# Side-chain edits to a minibinder against a Salinispora arenicola methyltransferase

This site on a methyltransferase from Salinispora arenicola poses a mixed chemical problem. A strand edge offers backbone groups that need hydrogen-bond partners, while the helices and loops around it present nonpolar side chains interspersed with charged ones. All structures and binding outcomes described here are computed predictions, not measurements.

Target sequence: MAGAVLDVYDFSGFGTVVDVGGGHGMLVRSILRANPGVRGTVYDLPHVVATVRDEVAASDLADRCQVVGGDFFVEVPEGGDAYVLKSVIHDWNDERSLTILRNVHRVMPADGRLLIVEPVVLPTRSLSPRPI

Starting binder, 90 residues: MSALLERALRRFAAREAGDVDAEWEVASVELDGDGTVRVEFWNDRGGRYELAFRAPDPPDPSRDDTVIYDPERQLFIAIVRKSFLARLIR

Backbone model:
Amino acid sequence: MAGAVLDVYDFSGFGTVVDVGGGHGMLVRSILRANPGVRGTVYDLPHVVATVRDEVAASDLADRCQVVGGDFFVEVPEGGDAYVLKSVIHDWNDERSLTILRNVHRVMPADGRLLIVEPVVLPTRSLSPRPI
Amino acid sequence: MSALLERALRRFAAREAGDVDAEWEVASVELDGDGTVRVEFWNDRGGRYELAFRAPDPPDPSRDDTVIYDPERQLFIAIVRKSFLARLIR
């Protein structure tokens, strides 16, 4: 998962990356390890991130990674230059997904980026170029 | 595929095809043996557009939006600027 994102996108130009609904923060922690100048935030419900605080505090990322508890249907933390939604949008219907996206949009800087990462199983078909 | 991801792909196709007012829909999604994903879009006025993608090498940071598919991990990665997100959530 994290390897695929890092293979296609260079985070080194950002100050702070916020992992919205990040769970245990595996993606943003991988981003930080690959990009020493970048700070990170793991954002998820308080009970989800409770053990992540201890993991981060015990790690070499303690000075660059913070863990914030909250509800992304209510708010998303300010201060990110890049925001990531990995495997979040697929859990929700369109209306609730739009609420999450509006909350991210509200806090994004003008030159910011949002990365949406979703598992998608595509149908298998014969391998031919598509004519018009 | 999540409905929101499909909406993002339809808006991307409309922008690339230059017809943002048409009602675009996904007609087919195919995975080629070389890892290229081909998404065919059709609209209500007979317009057609094909998007073919795999992970860019290198990524193009000058674009407002980029859609990448990783076939090995079966992941779509959409990278969007604030201005594109504003249009997506309207």

In the starting model, binder strand 5 pairs with the target backbone from Leu114 to Val120, and binder helices 1 and 2 meet the target helix spanning Asp94 to His105. Each candidate is made from, and compared with, the best design so far, called the template.

## G33P

G33P scores about level with the template. Proline restricts the backbone far more than glycine, but neither makes a lasting target contact from this binder loop. The starting design remains the template.

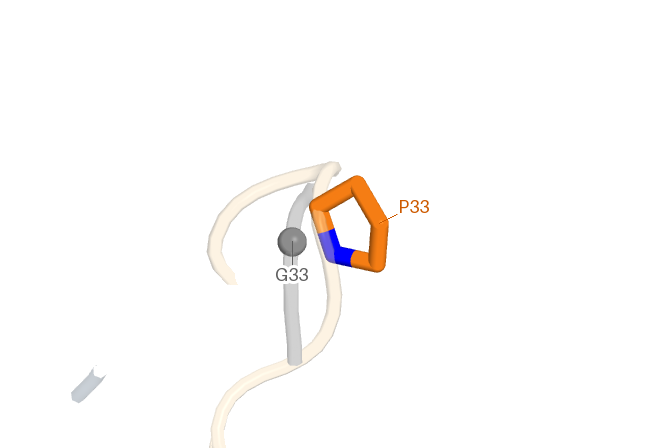
G33P, with the old binder overlaid on the new pose, the old residue gray and the new orange; target residues, blue in close-ups, are too distant to appear. Throughout, dashed lines are the polar contacts of just the one model drawn; the text follows the consensus of the predictions, so the two can differ.

## E30Q

With E30Q, the score is essentially unchanged, and the edit is not kept. Binder Glu30, in strand 1, lies against target Arg125 and forms a salt bridge with it, whereas neutral glutamine only grazes it. That bridge seems dispensable, although a new one between binder Arg73 and target Asp7 may compensate.

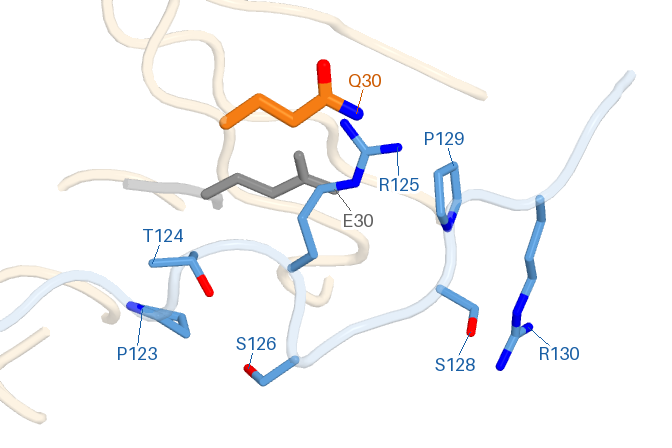
E30Q beside target Pro123, Thr124, Arg125 and Ser126.

## L31R

The L31R candidate scores on a par with the template and is set aside. Binder Leu31, in strand 1, only brushes target Pro123, and arginine finds no steady partner, so little direct contact is at stake.

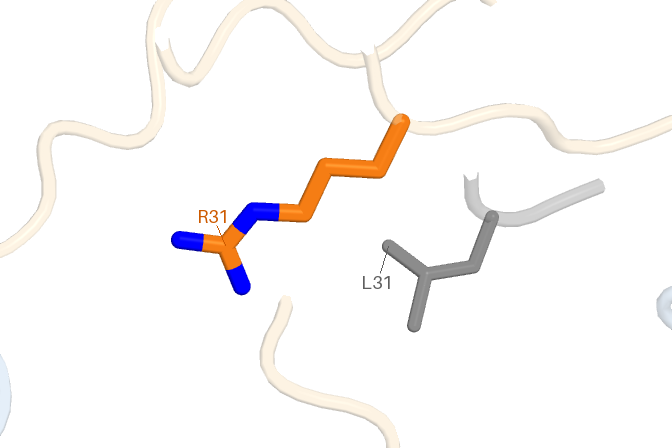
L31R, with the old binder overlaid on the new pose and no target residue near enough to draw.

## F76Y

F76Y scores below the template, so phenylalanine stays. Both residues hydrogen-bond from strand 5 to the backbone of target Glu118 and rest against target Val120 and Leu122. These unchanged contacts do not explain the drop, though tyrosine's hydroxyl may be costly to accommodate among nonpolar neighbours.

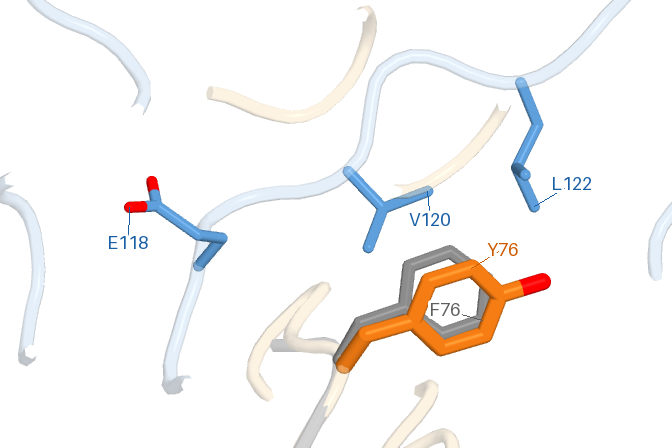
F76Y with target Glu118, Val120 and Leu122.

## R73K

R73K makes no appreciable difference to the score and is not carried forward. Binder Arg73, in the loop before strand 5, contacts target Ala4. Lysine keeps both that contact and the positive charge, and also reaches target Asp7, suggesting that either basic residue serves.

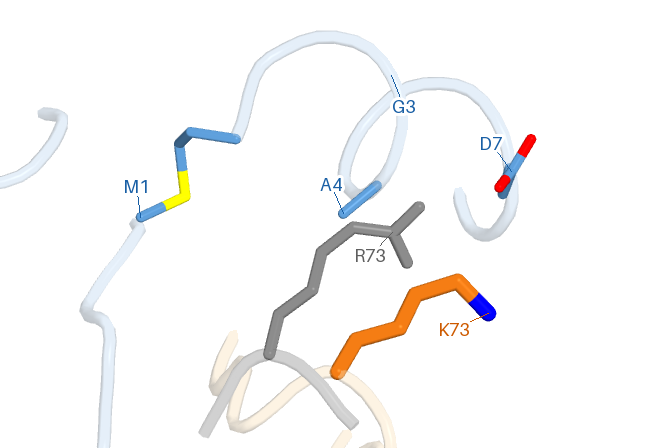
R73K near target Met1, Gly3, Ala4 and Asp7.

## P61D

The P61D candidate scores much like the template, which stands. Binder Pro61 lies in a loop at the fringe of target Arg113. Aspartate could in principle pair with that arginine, but it makes no persistent target contact in the model.

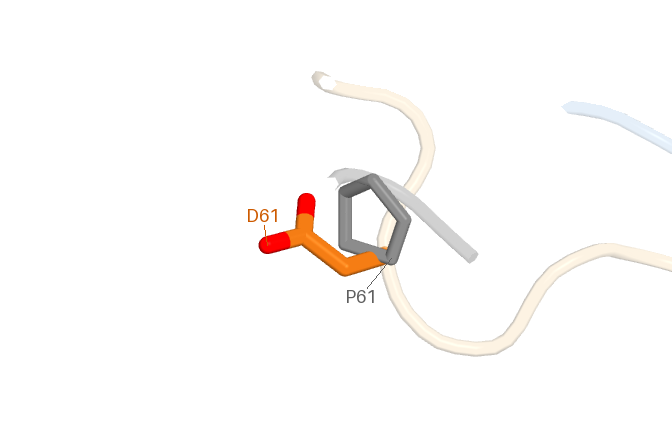
P61D, with no target residue close enough to show.

## R7Q

R7Q scores neither clearly above nor below the template and is not adopted. Glutamine removes the salt bridge from binder Arg7, in helix 1, to target Asp94. As with E30Q, binder Arg73 gains a bridge to target Asp7, so the loss may be either minor or offset.

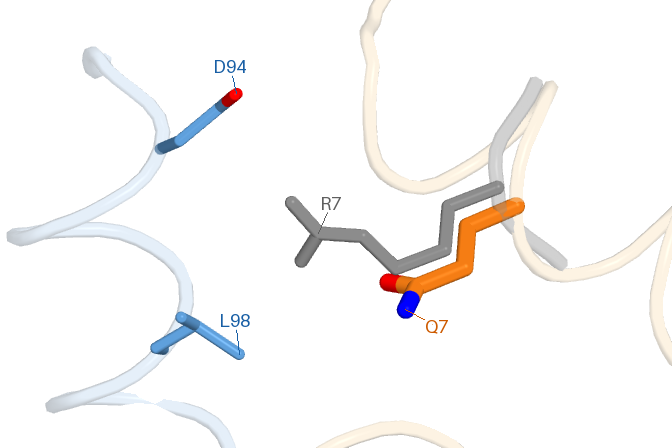
R7Q with target Asp94 and Leu98.

## A3P

A3P leaves the score about where it was, and the template is unchanged. Alanine and proline alike make only marginal contact with target Asp94. The position is at the start of binder helix 1, where proline is generally easier to accommodate than in mid-helix.

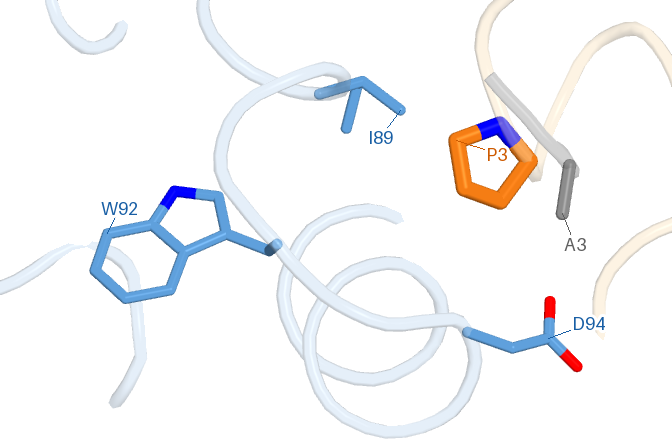
A3P near target Ile89, Trp92 and Asp94.

## R15E, P56N and A86E

Together, R15E, P56N and A86E score far above the template. Binder position 15, in helix 1, has no steady target contact before or after, and loop residue 56 gives up a faint contact with target Val8. In helix 2, Glu86 lies against target His105 as alanine did, and its carboxylate may suit that polar ring.

Elsewhere, binder Ser2 gains hydrogen bonds to target Glu118, and binder Arg73 bridges to target Asp7. That bridge also appears in candidates with unchanged scores, so it is unlikely to explain the gain alone. No single edit can be credited, and all three pass into the new template.

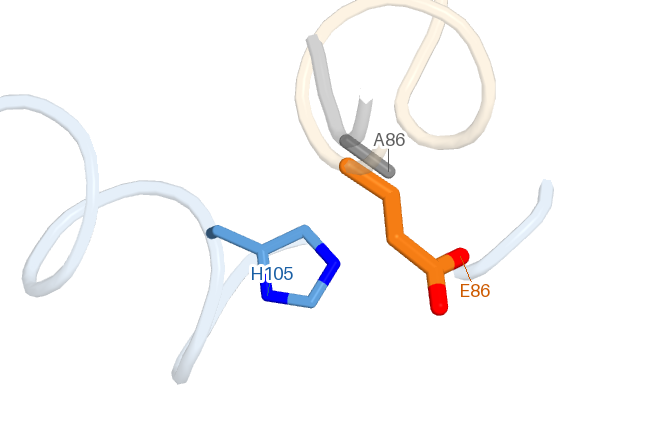
A86E beside target His105.

## V29A

V29A scores about the same as the new template and is not retained. Binder Val29, in strand 1, rests on target Leu122, while the smaller alanine only skims Leu122 and Pro123. This nonpolar contact apparently contributes little.

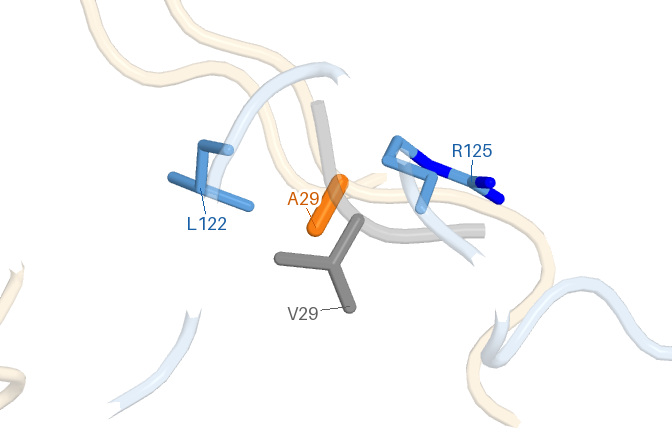
V29A with target Leu122 and Arg125.

## M1R

The M1R candidate scores below the template and is discarded. Binder Met1 lightly touches target Glu118 and Val120, whereas arginine holds no steady contact. The hydrogen bonds from binder Ser2 to target Glu118 disappear, as does the bridge from binder Arg7 to target Asp94, suggesting that the edit unsettles the binder's amino terminus.

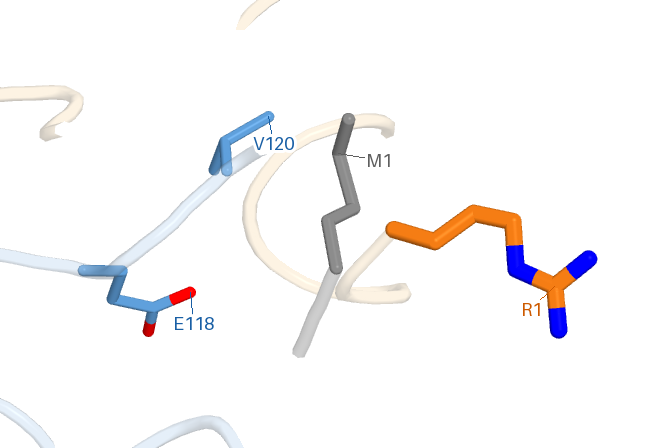
M1R near target Glu118 and Val120.

## M1K, Q74L and K82V

Combining M1K, Q74L and K82V scores far below the template, and none is kept. The candidate cannot be placed reliably on the target, so only the old contacts are informative. Binder Met1 grazes target Glu118 and Val120, and Gln74 in strand 5 pairs with the backbone of target Val120 and touches Val121. Binder Lys82, in helix 2, hydrogen-bonds to the backbone of target His105 and Met108 at the end of a helix. A valine side chain cannot make such bonds, which is a plausible cause, but the other edits may share responsibility.

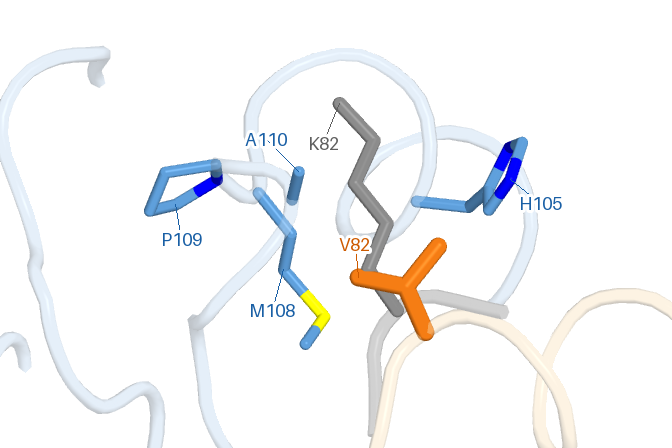
K82V with target His105, Met108, Pro109 and Ala110.

## P59L, I77W and I79R

The candidate bearing P59L, I77W and I79R scores below the template and is dropped. Binder loop residue 59 shifts from target Val8 to Tyr9. In strand 5, Ile77 contacts target Val5 and Val117, while the bulkier tryptophan leaves Val5 and spreads over Val8, Tyr9, Leu115 and Val117. Binder Arg79 retains isoleucine's contacts with target Tyr9 and Leu115 but brings a positive charge close to target Arg113. Repulsion or crowding could be responsible, and their effects cannot be separated here.

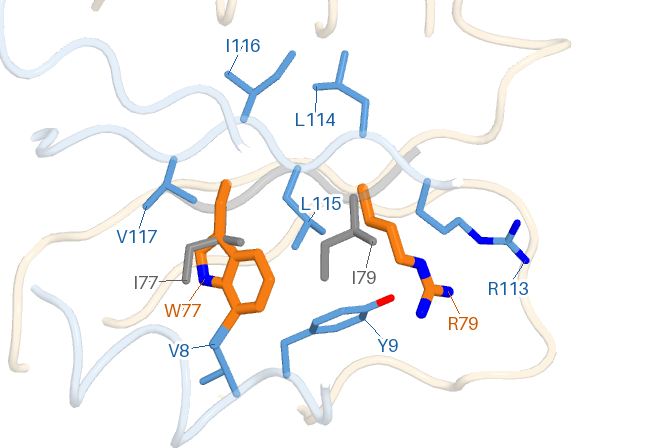
I77W and I79R among target Val8, Tyr9, Arg113, Leu115 and Val117.

## V80L

V80L scores above the template and is carried forward. This strand 5 position keeps its backbone hydrogen bond to target Leu114, but valine's side-chain packing on that residue no longer registers with leucine. The contacts therefore do not explain the gain. One possibility is that the longer nonpolar side chain fits the surrounding space better.

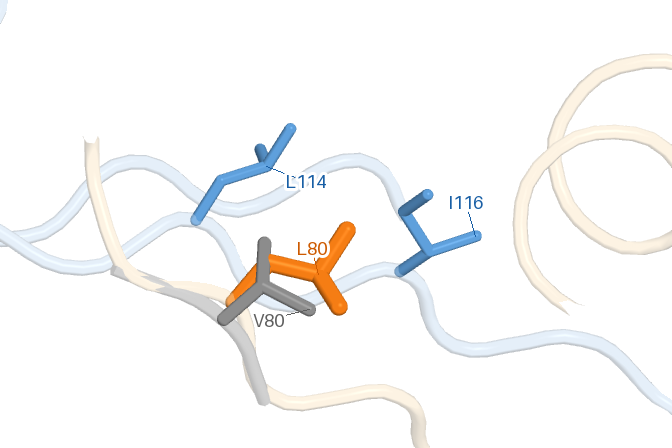
V80L with target Leu114 and Ile116.

## A3L, L75E and E86K

With A3L, L75E and E86K, the score falls below that of the template, which is retained. In helix 1, binder Ala3 skirts several target residues between Asp91 and Ser97, and leucine brushes only Asp94. Binder Leu75, in strand 5, covers target Met1, Val117 and Pro119; glutamate exchanges these for contact with target Glu118 and a salt bridge to target Lys86. The binder's own residue 86 stays against target His105 despite its reversed charge. Lost nonpolar packing at position 75 is a reasonable explanation, though it is not tested alone.

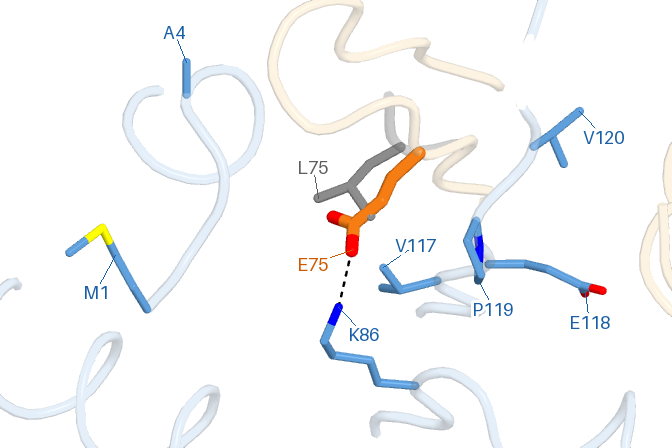
L75E amid target Met1, Lys86, Val117, Glu118 and Pro119.

## M1D, R7K and R81S

M1D, R7K and R81S jointly score far below the template and are rejected. Binder residue 1 trades slight contacts with target Asp91 and Glu118 for one with His90. Binder Lys7 lacks arginine's bridge to target Asp94 and scarcely reaches Leu98, while Ser81, in strand 5, loses arginine's packing against target Arg113. Binder Leu31 also loses its contact with target Leu122 and its backbone bond to Pro123. The loosening is widespread and cannot be assigned to one edit.

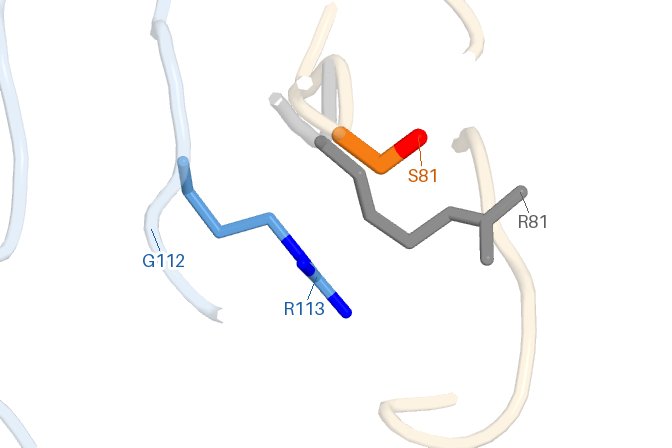
R81S beside target Gly112 and Arg113.

## D70F

D70F scores far below the template, so aspartate remains. Binder Asp70, in strand 4, touches target Ala4 and lies near the like-charged Asp7. Phenylalanine removes that apparent repulsion but makes no stable target contact. Binder Arg7 also disengages from target Asp94 and Leu98, and binder Leu31 from target Leu122. These scattered losses suggest that aspartate supports the binder's shape near the turn into strand 5, or that the ring disturbs it.

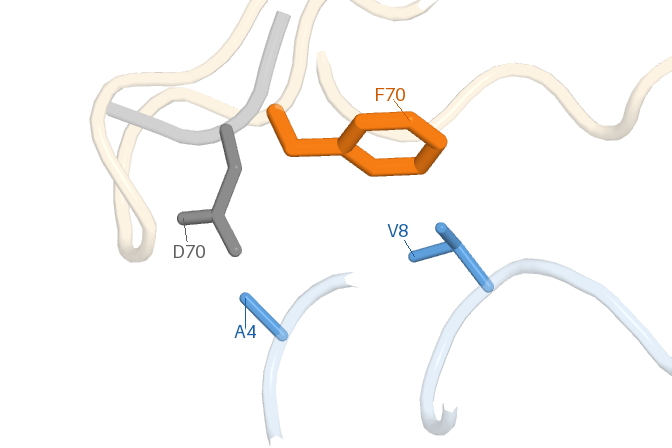
D70F near target Ala4 and Val8.

## L80R

The L80R candidate scores far below the template and is not kept. Binder Leu80 pairs with the backbone of target Leu114, but with arginine no dependable arrangement of the complex is predicted. Since valine is accommodated and leucine scores above it, this position probably needs a nonpolar side chain and cannot house a long, charged one.

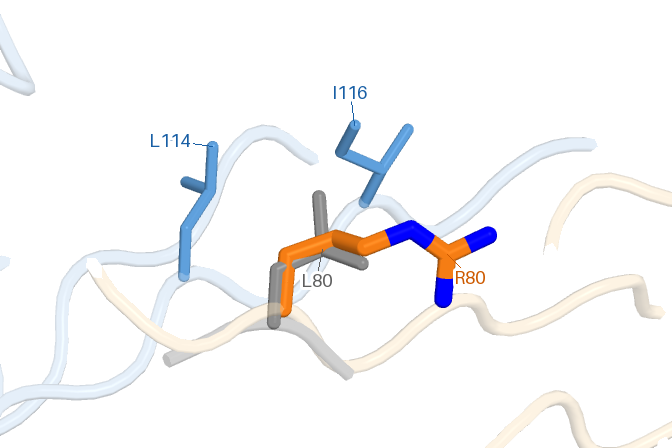
L80R with target Leu114 and Ile116.

## L85Q

L85Q scores below the template, and leucine stays. From helix 2, binder Leu85 nestles among target Leu101, Val104, His105 and Leu114. Glutamine keeps Leu114 and reaches Met108 but loses the contacts with the target helix, probably because a polar amide is poorly matched to this largely hydrophobic patch.

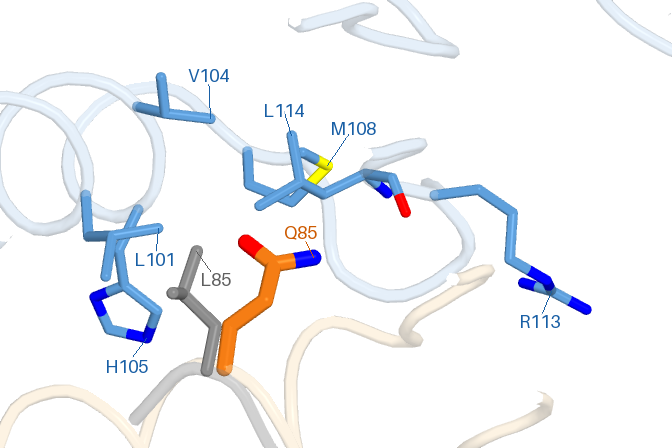
L85Q among target Leu101, Val104, His105, Met108 and Leu114.

## The final design and what the target favors

The best design carries R15E, P56N, V80L and A86E. It scores far above the starting binder, and its interface is predicted with confidence.

Final sequence: MSALLERALRRFAAEEAGDVDAEWEVASVELDGDGTVRVEFWNDRGGRYELAFRANDPPDPSRDDTVIYDPERQLFIAILRKSFLERLIR

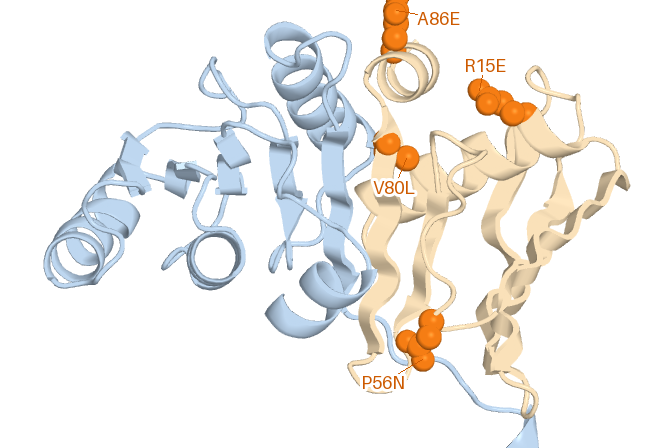
The final complex, with the target pale blue, the binder pale orange and side chains that differ from the start as orange spheres.

The predictions favor an interface built on strand pairing, with binder residues 74, 76, 78 and 80 bonded to the backbone of target Val120, Glu118, Ile116 and Leu114. Along this strand they favor nonpolar side chains. Single edits support Phe76 over tyrosine and Leu80 over valine or arginine, while the case for Leu75, Ile77 and Ile79 rests on combined edits.

Against the target helix, the modelled interface uses hydrophobic binder residues Leu4, Leu85, Leu88 and Ile89, of which only Leu85 is tested. Binder Lys82 supplies hydrogen bonds at that helix's end and Arg81 lies along target Arg113; both appear worth keeping, although neither is edited alone. Binder Glu15, Asn56 and Glu86 are favored as a group.

Peripheral salt bridges from binder positions 7 and 30 seem individually replaceable in the starting design, yet sparse contact does not guarantee tolerance, as binder Met1 and Asp70 show. The predictions favor retaining those two residues, avoiding charged or polar groups at the nonpolar positions of strand 5 and helix 2, and treating extra bulk at position 77 with caution.